# Nanobody mutations against Brochothrix phosphopantetheine adenylyltransferase

Target, Brochothrix phosphopantetheine adenylyltransferase: MSTAVYAGSFDPLTNGHLEIVERASRLFDCVYVVIMVNQAKQTLFSLDERLNHLTQAFANDTSVIVTHSEGLAVDFARTVKADSFVRGIRNTTDYNYEWPIATMNAELAPEIETVFLMARPQHEVISSSIVKEIARYGRSVQQFVPDFVAIDVAQKFGQG

Starting nanobody (numbered sequentially): EVQLVESGGGLVQPGGSLRLSCAASGFTVSGYIMSWVRQAPGKGLEWIGRISLLAFTKYNPSLQSLVTISRDNSKNTLYLQMNSLRAEDTATYYCARHTYEGGVIKSYWGQGTTVTVSS

A model of the two together, with the target as the first chain:
């Protein structure tokens, strides 16, 4: 049974994240979607809120396992005996950021490959940072995130 | 209120095709994971497949060559296309909406539509 790890902050969960998980699910039997906790970083949503968003987005899908981890993603991946990391790439800037991380992970765990999935054109501009910026100015993010996420984003900025 | 109403069932000959509809109200079908499930007489529930928020589909491997799930957001309707029907496909067919609430997955079901494949 093939297993992938898709790690990130998901703050908030975006339609770009959903697409990558769905495409990873076509390639792997099991996909761990893992919130990597960084206690030094201030987040829009709490860990529980992010876990709830992801769990709702993949409700009743037993091939997607939502969880969280502290520490290195490579250590989590070894614990679950994953075959691959999956990363989404929207552009060359993403690649330049991801390449050294993939190289380090290969040194630490040579048995785990990194698989890059290129974003579809309609999702190339979506990032959690852009979603937060749009919402900060009182604009709807409905087209970039799941509806239930958009509602929660609006409430965080007092729009709801 | 959340409502799901299946339609399009009936009697069909073996080898035939049929398209079932699931009209939704009280929510937008593209906002949730939506599934088709069937129950043959005297049998348990059998998962057919689901369509995701972004319209990705997953199917029961034993059925994937025979079925297609789609939706029409302008009509707020989910579809199940079935081809090459056999007597064993006789069942009540349900659509479902899956939501994570209160720490558990909660499913909202329609009343079902019955398909009979006569041999």
């Amino acid at each position: 049974m093939s297993t992938a790890v898709y790690a990130g902050s998901f703050d908030p969960l975006t339609n770009g994240h959903l697409e990558i998980v769905e495409r990873a699910s076509r390639l792997f039997d099991c996909v761990y979607v893992v919130i990597m906790v960084n206690q030094a970083k201030q987040t829009l949503f709490s860990l529980d809120e992010r876990l709830n968003h992801l769990t709702q987005a993949f409700a009743n899908d037993t091939s997607v396992i939502v969880t969280h981890s502290e520490g290195l993603a490579v250590d989590f991946a070894r614990t679950v005996k994953a075959d691959s990391f999956v990363r989404g790439i929207r552009n060359t800037t993403d690649y330049n950021y991801e390449w050294p991380i993939a190289t380090m992970n290969a040194e630490l765990a040579p048995e785990i490959e990194t698989v890059f999935l290129m974003a579809r054109p309609q999702h190339e501009v979506i990032s959690s940072s852009i979603v937060k910026e749009i919402a900060r100015y009182g604009r709807s993010v409905q087209q970039f995130v799941p509806d239930f996420v958009a509602i929660d984003v609006a409430q965080k900025f007092g729009q709801g | 209120e959340v409502q799901l109403v299946e339609s399009g069932g009936g009697l069909v000959q073996p080898g035939g095709s049929l398209r079932l509809s699931c009209a939704a109200s009280g929510f937008t079908v593209s906002g949730y994971i939506m599934s088709w499930v069937r129950q043959a007489p005297g049998k348990g529930l059998e998962w057919i497949g689901r369509i995701s928020l972004l319209a990705f589909t997953k199917y029961n491997p034993s059925l994937q060559s025979l079925v297609t799930i789609s939706r029409d957001n302008s009509k707020n309707t989910l579809y199940l296309q079935m081809n090459s029907l056999r007597a064993e496909d006789t069942a009540t067919y349900y659509c479902a909406r899956h939501t994570y609430e209160g720490g558990v997955i909660k499913s909202y079901w329609g009343q079902g539509t019955t398909v009979t494949v006569s041999s």

All structures and changes in binding here are computed predictions, not measurements.

## Round 1: L53M + F56E

Problem: In the binder's CDR2 loop, L53 rests against target L18 and P146, and F56 against target E19, E22 and R23. What does L53M + F56E do?

Solution: Predicted affinity decreases sharply, and no reliable binding mode emerges. A glutamate beside two target glutamates may be repelled, though neither mutation is tested alone. The starting design remains the running best.

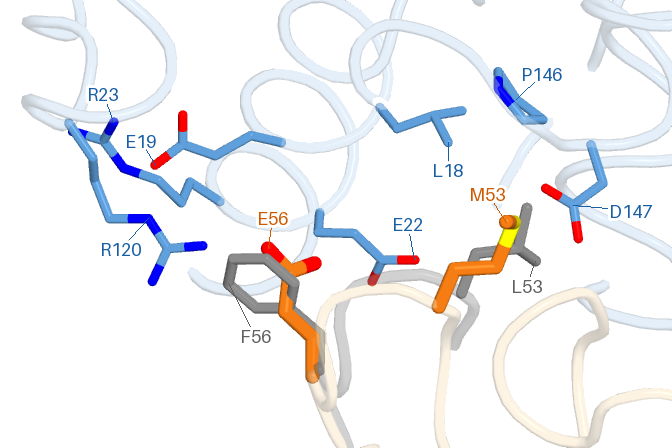
L53M + F56E overlaid on the earlier pose near target L18, E19, E22 and R23, with old side chains gray, new ones orange and target residues blue. Here and below, any dashes link polar atoms that lie close in one sampled model; the text follows the consensus of the predictions, so the two can differ.

## Round 2: K58N

Problem: K58 in CDR2 forms a salt bridge with target D61 and hydrogen bonds with target S25 and S63. Can asparagine substitute?

Solution: K58N is predicted to destabilize the complex greatly, leaving the binder's placement uncertain. Shorter and uncharged, asparagine probably cannot sustain this polar network.

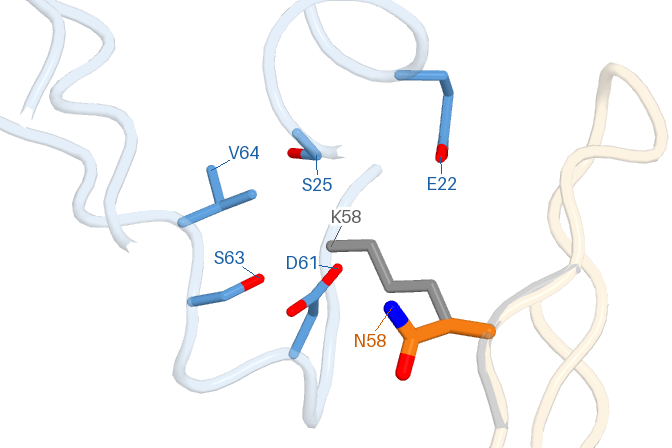
K58N overlaid on the earlier pose, with target S25, D61 and S63.

## Round 3: L53V + Y100N

Problem: Binder L53 contacts target L18 and P146, while Y100 in CDR3 lies against target N52, T55 and Q56. What follows from shrinking both?

Solution: The pair badly underperforms the running best in silico, with no dependable pose. Smaller side chains may leave both patches uncovered, but their effects cannot be separated.

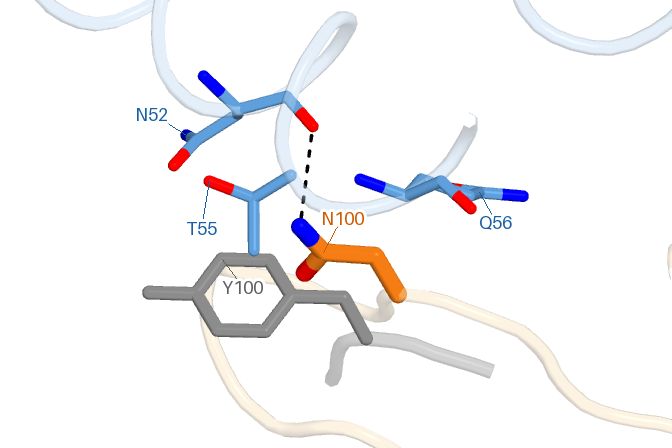
Y100N with target N52, T55 and Q56.

## Round 4: L54Y

Problem: L54 in CDR2 sits against N15, L18 and E19 on a target helix. How does tyrosine fare there?

Solution: Predicted affinity is far lower, and the new contacts are uncertain. The rigid ring may be too bulky for this spot.

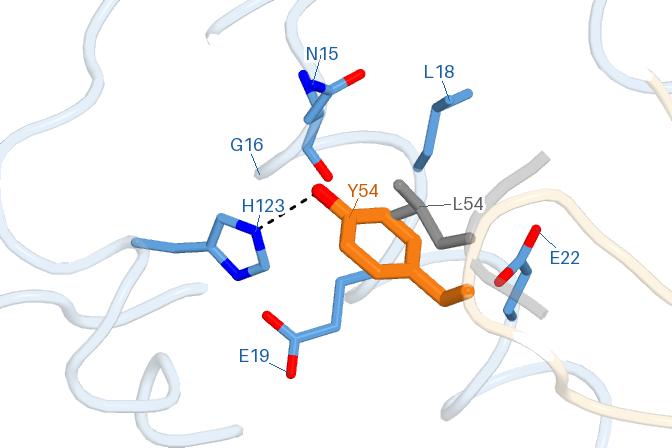
L54Y with target N15, L18, E19 and H123.

## Round 5: G31S + L53Y

Problem: G31 in CDR1 grazes target F148, and binder L53 meets target L18 and P146. What happens when both grow?

Solution: The combination is expected to hurt severely and yields no trustworthy pose. Tyrosine might crowd the leucine's hydrophobic site, although this round cannot assign blame.

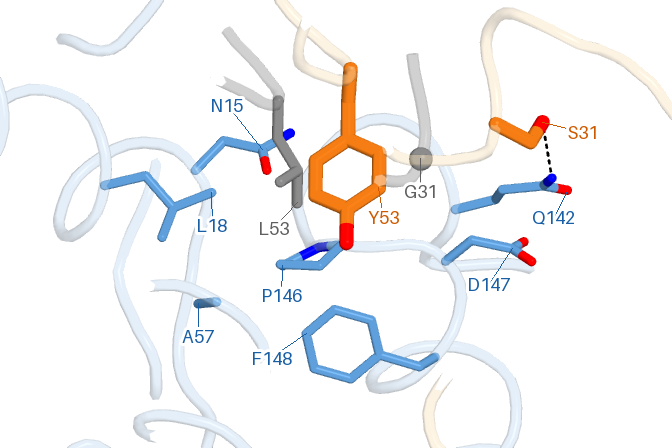
G31S + L53Y with target L18, P146, D147 and F148.

## Round 6: G31K + S52G

Problem: Binder G31 lightly brushes target F148, and S52 in CDR2 hydrogen-bonds to target E22. What does G31K + S52G change?

Solution: Predicted affinity decreases steeply, and the binder cannot be placed with confidence. Losing the serine hydroxyl, fitting in a long lysine, or both could be responsible.

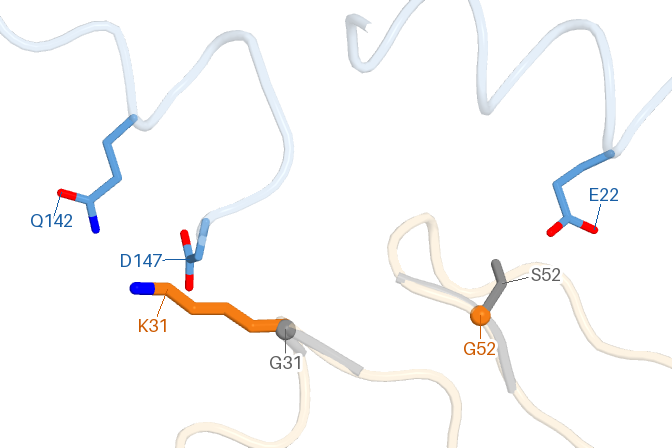
G31K + S52G overlaid on the earlier pose, with target E22, Q142 and D147.

## Round 7: R50H + T99S

Problem: R50 in CDR2 forms salt bridges with target E22 and D61, whereas T99 in CDR3 only skims target Q56 and A59. How does R50H + T99S compare?

Solution: It is predicted to destabilize the complex strongly, with no clear docking arrangement. Histidine, shorter and mostly neutral, probably loses the salt bridges, though T99S may contribute.

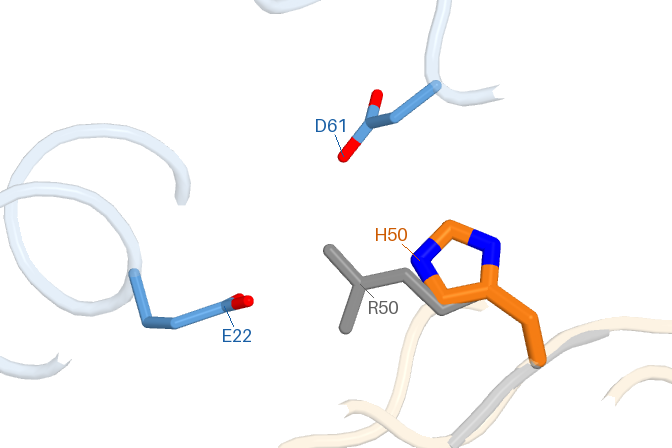
R50H overlaid on the earlier pose, with target E22 and D61.

## Round 8: L54M

Problem: Can methionine, also hydrophobic, replace binder L54 against target N15, L18 and E19?

Solution: L54M underperforms in silico by a wide margin, and its pose is unresolved. Hydrophobicity alone seems insufficient, so leucine's branched shape may matter.

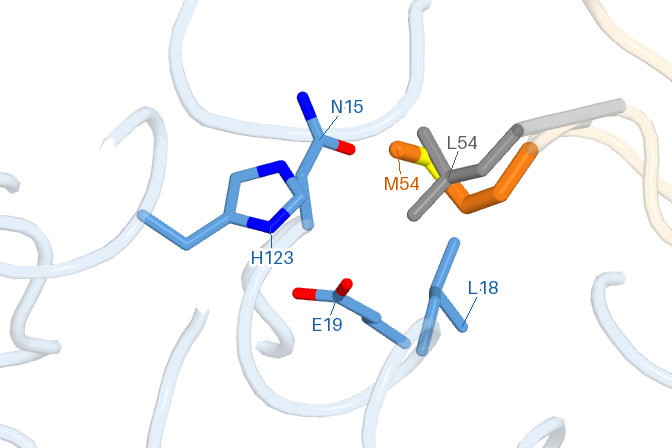
L54M with target N15, L18, E19 and H123.

## Round 9: L54Q

Problem: Binder L54 touches the polar target residues N15 and E19 as well as L18. Does glutamine suit that setting?

Solution: Predicted affinity is much lower, with no credible interface. Aromatic, flexible and polar replacements all fare poorly, suggesting a close fit around leucine. The starting design is still the running best.

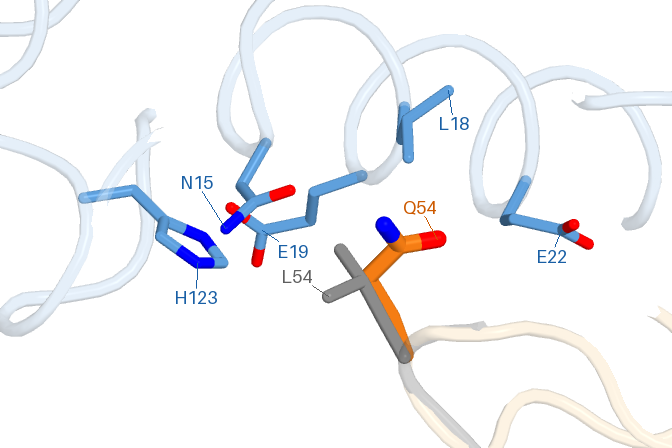
L54Q overlaid on the earlier pose, with target N15, L18 and E19.

## Round 10: T99V

Problem: Binder T99 makes only glancing contact with target Q56 and A59. What comes of exchanging its hydroxyl for a methyl group?

Solution: Predicted affinity increases, and T99V joins the running best. V99 merely grazes target Q56, but the backbone of binder H98 gains a hydrogen bond to that residue, and binder I105 now contacts target N60. Valine may act indirectly by settling CDR3.

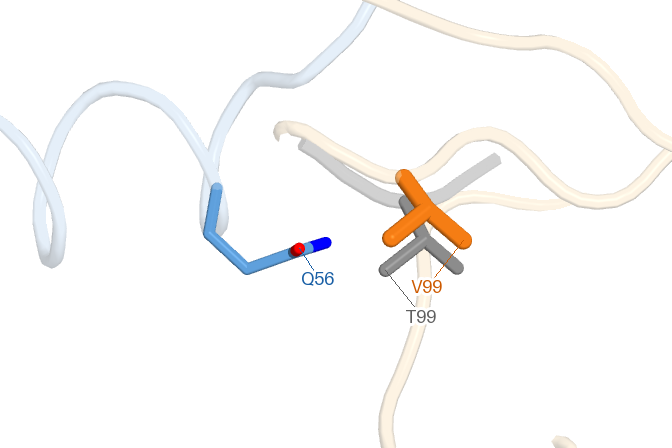
T99V with target Q56.

## Round 11: H98R + I105V

Problem: In CDR3, H98 and I105 both lie against target A59 and N60. H98 also hydrogen-bonds to N60 and, through its backbone, to target Q56. What does H98R + I105V do?

Solution: The pair is expected to hurt greatly, and no convincing pose results. Arginine may overfill the space beside this target loop, or valine may fall short of it.

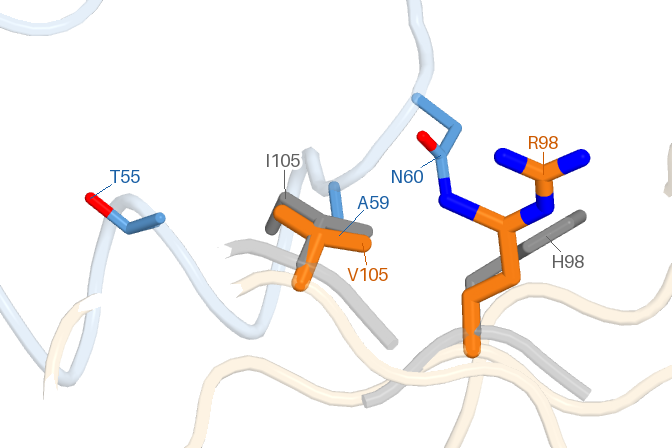
H98R + I105V with target T55, A59 and N60.

## Round 12: H98Q

Problem: Glutamine can also form hydrogen bonds. Can it stand in for binder H98 against target A59 and N60?

Solution: Predicted affinity is far lower than for the running best, and the contacts cannot be trusted. Histidine's compact ring may combine packing and bonding in a way flexible side chains cannot.

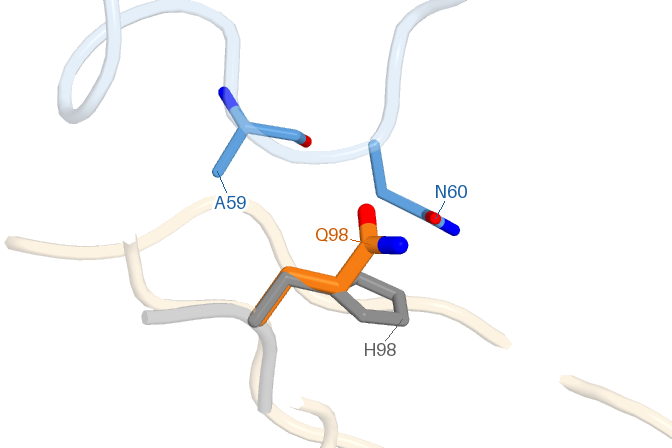
H98Q overlaid on the earlier pose, with target A59 and N60.

## Round 13: I33P + S107Y

Problem: I33 in CDR1 leans on target A57 and F58, while S107 in CDR3 has no persistent target contact. How does I33P + S107Y fare?

Solution: It outperforms the running best in silico, and both mutations are carried forward. P33 meets target N60, while Y107 finds no steady partner. The backbone of binder M34 hydrogen-bonds to N60, and binder R50 gains packing against target N60 and D61. However, binder S52 loses its hydrogen bond to target E22, and target N60 loses its hydrogen bond with binder H98 and its packing with I105. Proline may reshape CDR1, but neither mutation is isolated.

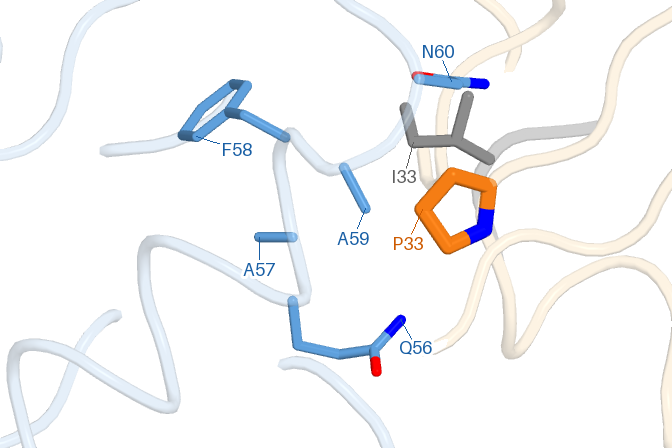
I33P with target A57, F58 and N60.

## Round 14: V104E

Problem: V104 in CDR3 makes no lasting target contact. Does a negative charge there matter?

Solution: Predicted affinity is essentially unchanged, so the running best keeps valine. E104 also lacks a steady partner and probably faces solvent.

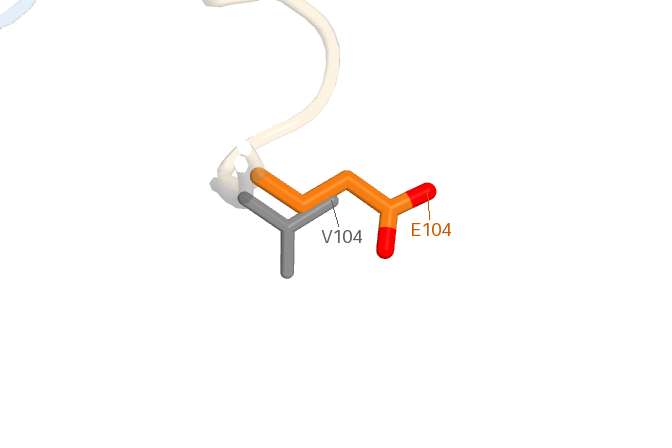
V104E, with no target residue near enough to draw.

## Round 15: G31E + K58R

Problem: Binder G31 skims target D147 and F148, while binder K58 bonds with target S25, D61 and S63. What follows from G31E + K58R?

Solution: The pair is predicted to destabilize the complex severely, leaving its geometry uncertain. Glutamate may repel D147, and arginine, although positive, may not fit lysine's network.

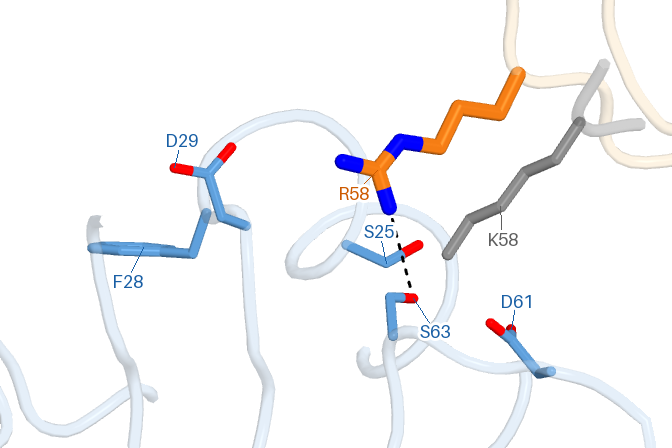
K58R with target S25, D61 and S63.

## Round 16: P33I + L53D

Problem: Binder P33 touches target N60, and binder L53 sits among target L18, A57, P146 and F148. What does P33I + L53D do?

Solution: Predicted affinity decreases drastically, with no reliable pose. Since earlier designs accommodate I33, the likelier cause is aspartate's charge in a hydrophobic patch.

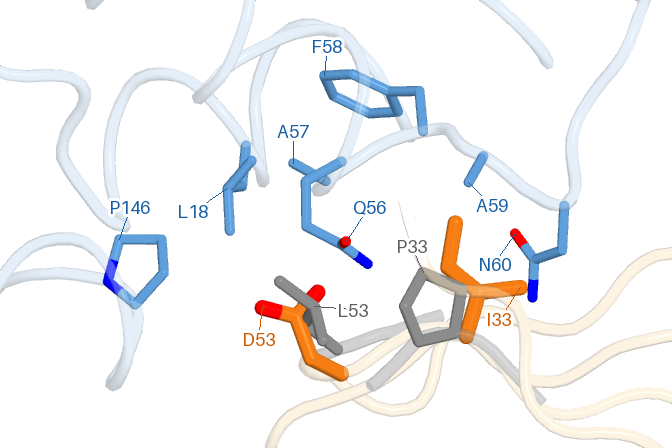
P33I + L53D overlaid on the earlier pose, with target L18, A57, N60 and P146.

## Round 17: G31S + Y107D

Problem: Binder G31 scarcely reaches target D147 and F148, and binder Y107 has no consistent target contact. How does G31S + Y107D compare?

Solution: Predicted affinity is higher, and both mutations are kept. S31 rests against target D147 and hydrogen-bonds to it. Binder Y32 gains contact with target Q56, while binder S35 and R50 hydrogen-bond to target N60 and the A57 backbone, respectively. Binder P33 and M34 lose their contacts with N60, and R50 loses its salt bridge to target E22.

Serine's new bond plausibly contributes, though Y107D may too. The result also points to L53Y as the likelier problem in round 5.

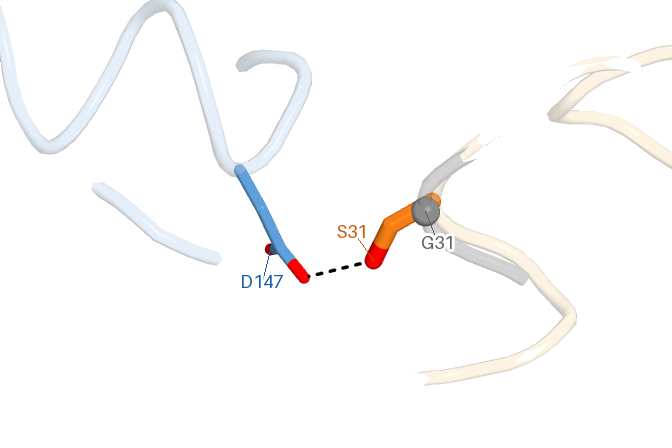
G31S with target D147.

## The resulting design

The overall best carries G31S + I33P + T99V + S107D, with a confidently modelled interface and far higher predicted affinity than the start.

Final sequence: EVQLVESGGGLVQPGGSLRLSCAASGFTVSSYPMSWVRQAPGKGLEWIGRISLLAFTKYNPSLQSLVTISRDNSKNTLYLQMNSLRAEDTATYYCARHVYEGGVIKDYWGQGTTVTVSS

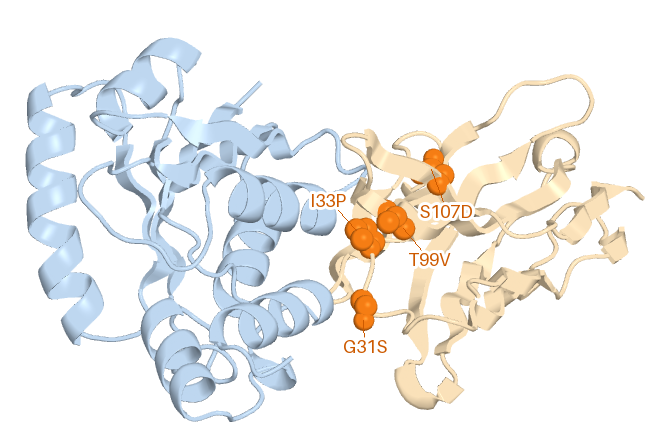
The whole final complex, with the target pale blue, the binder pale orange and side chains that differ from the start as orange spheres.

## What this target wants from a binder

In CDR2, the predictions favor leucine at 53 against target L18, P146 and F148, leucine at 54 against target L18 and E19, and aromatic F56 over target E22 and R23. Positive binder residues R50 and K58 pair with target D61, and binder S52 offers a hydroxyl to target E22.

In CDR3, they favor the rings of H98, against target A59 and N60, and Y100, against target N52, T55 and Q56, supported by hydrophobic binder residues V99 and I105. In CDR1, serine at 31 facing target D147 and proline at 33 belong to favored pairs, though neither is tested alone. Binder positions 104 and 107 tolerate negative charge.

The predictions disfavor K58N, H98Q and every tested replacement of binder L54. Paired mutations also suggest avoiding acidic residues at binder positions 31, 53 and 56, resizing L53, or removing the charge of R50.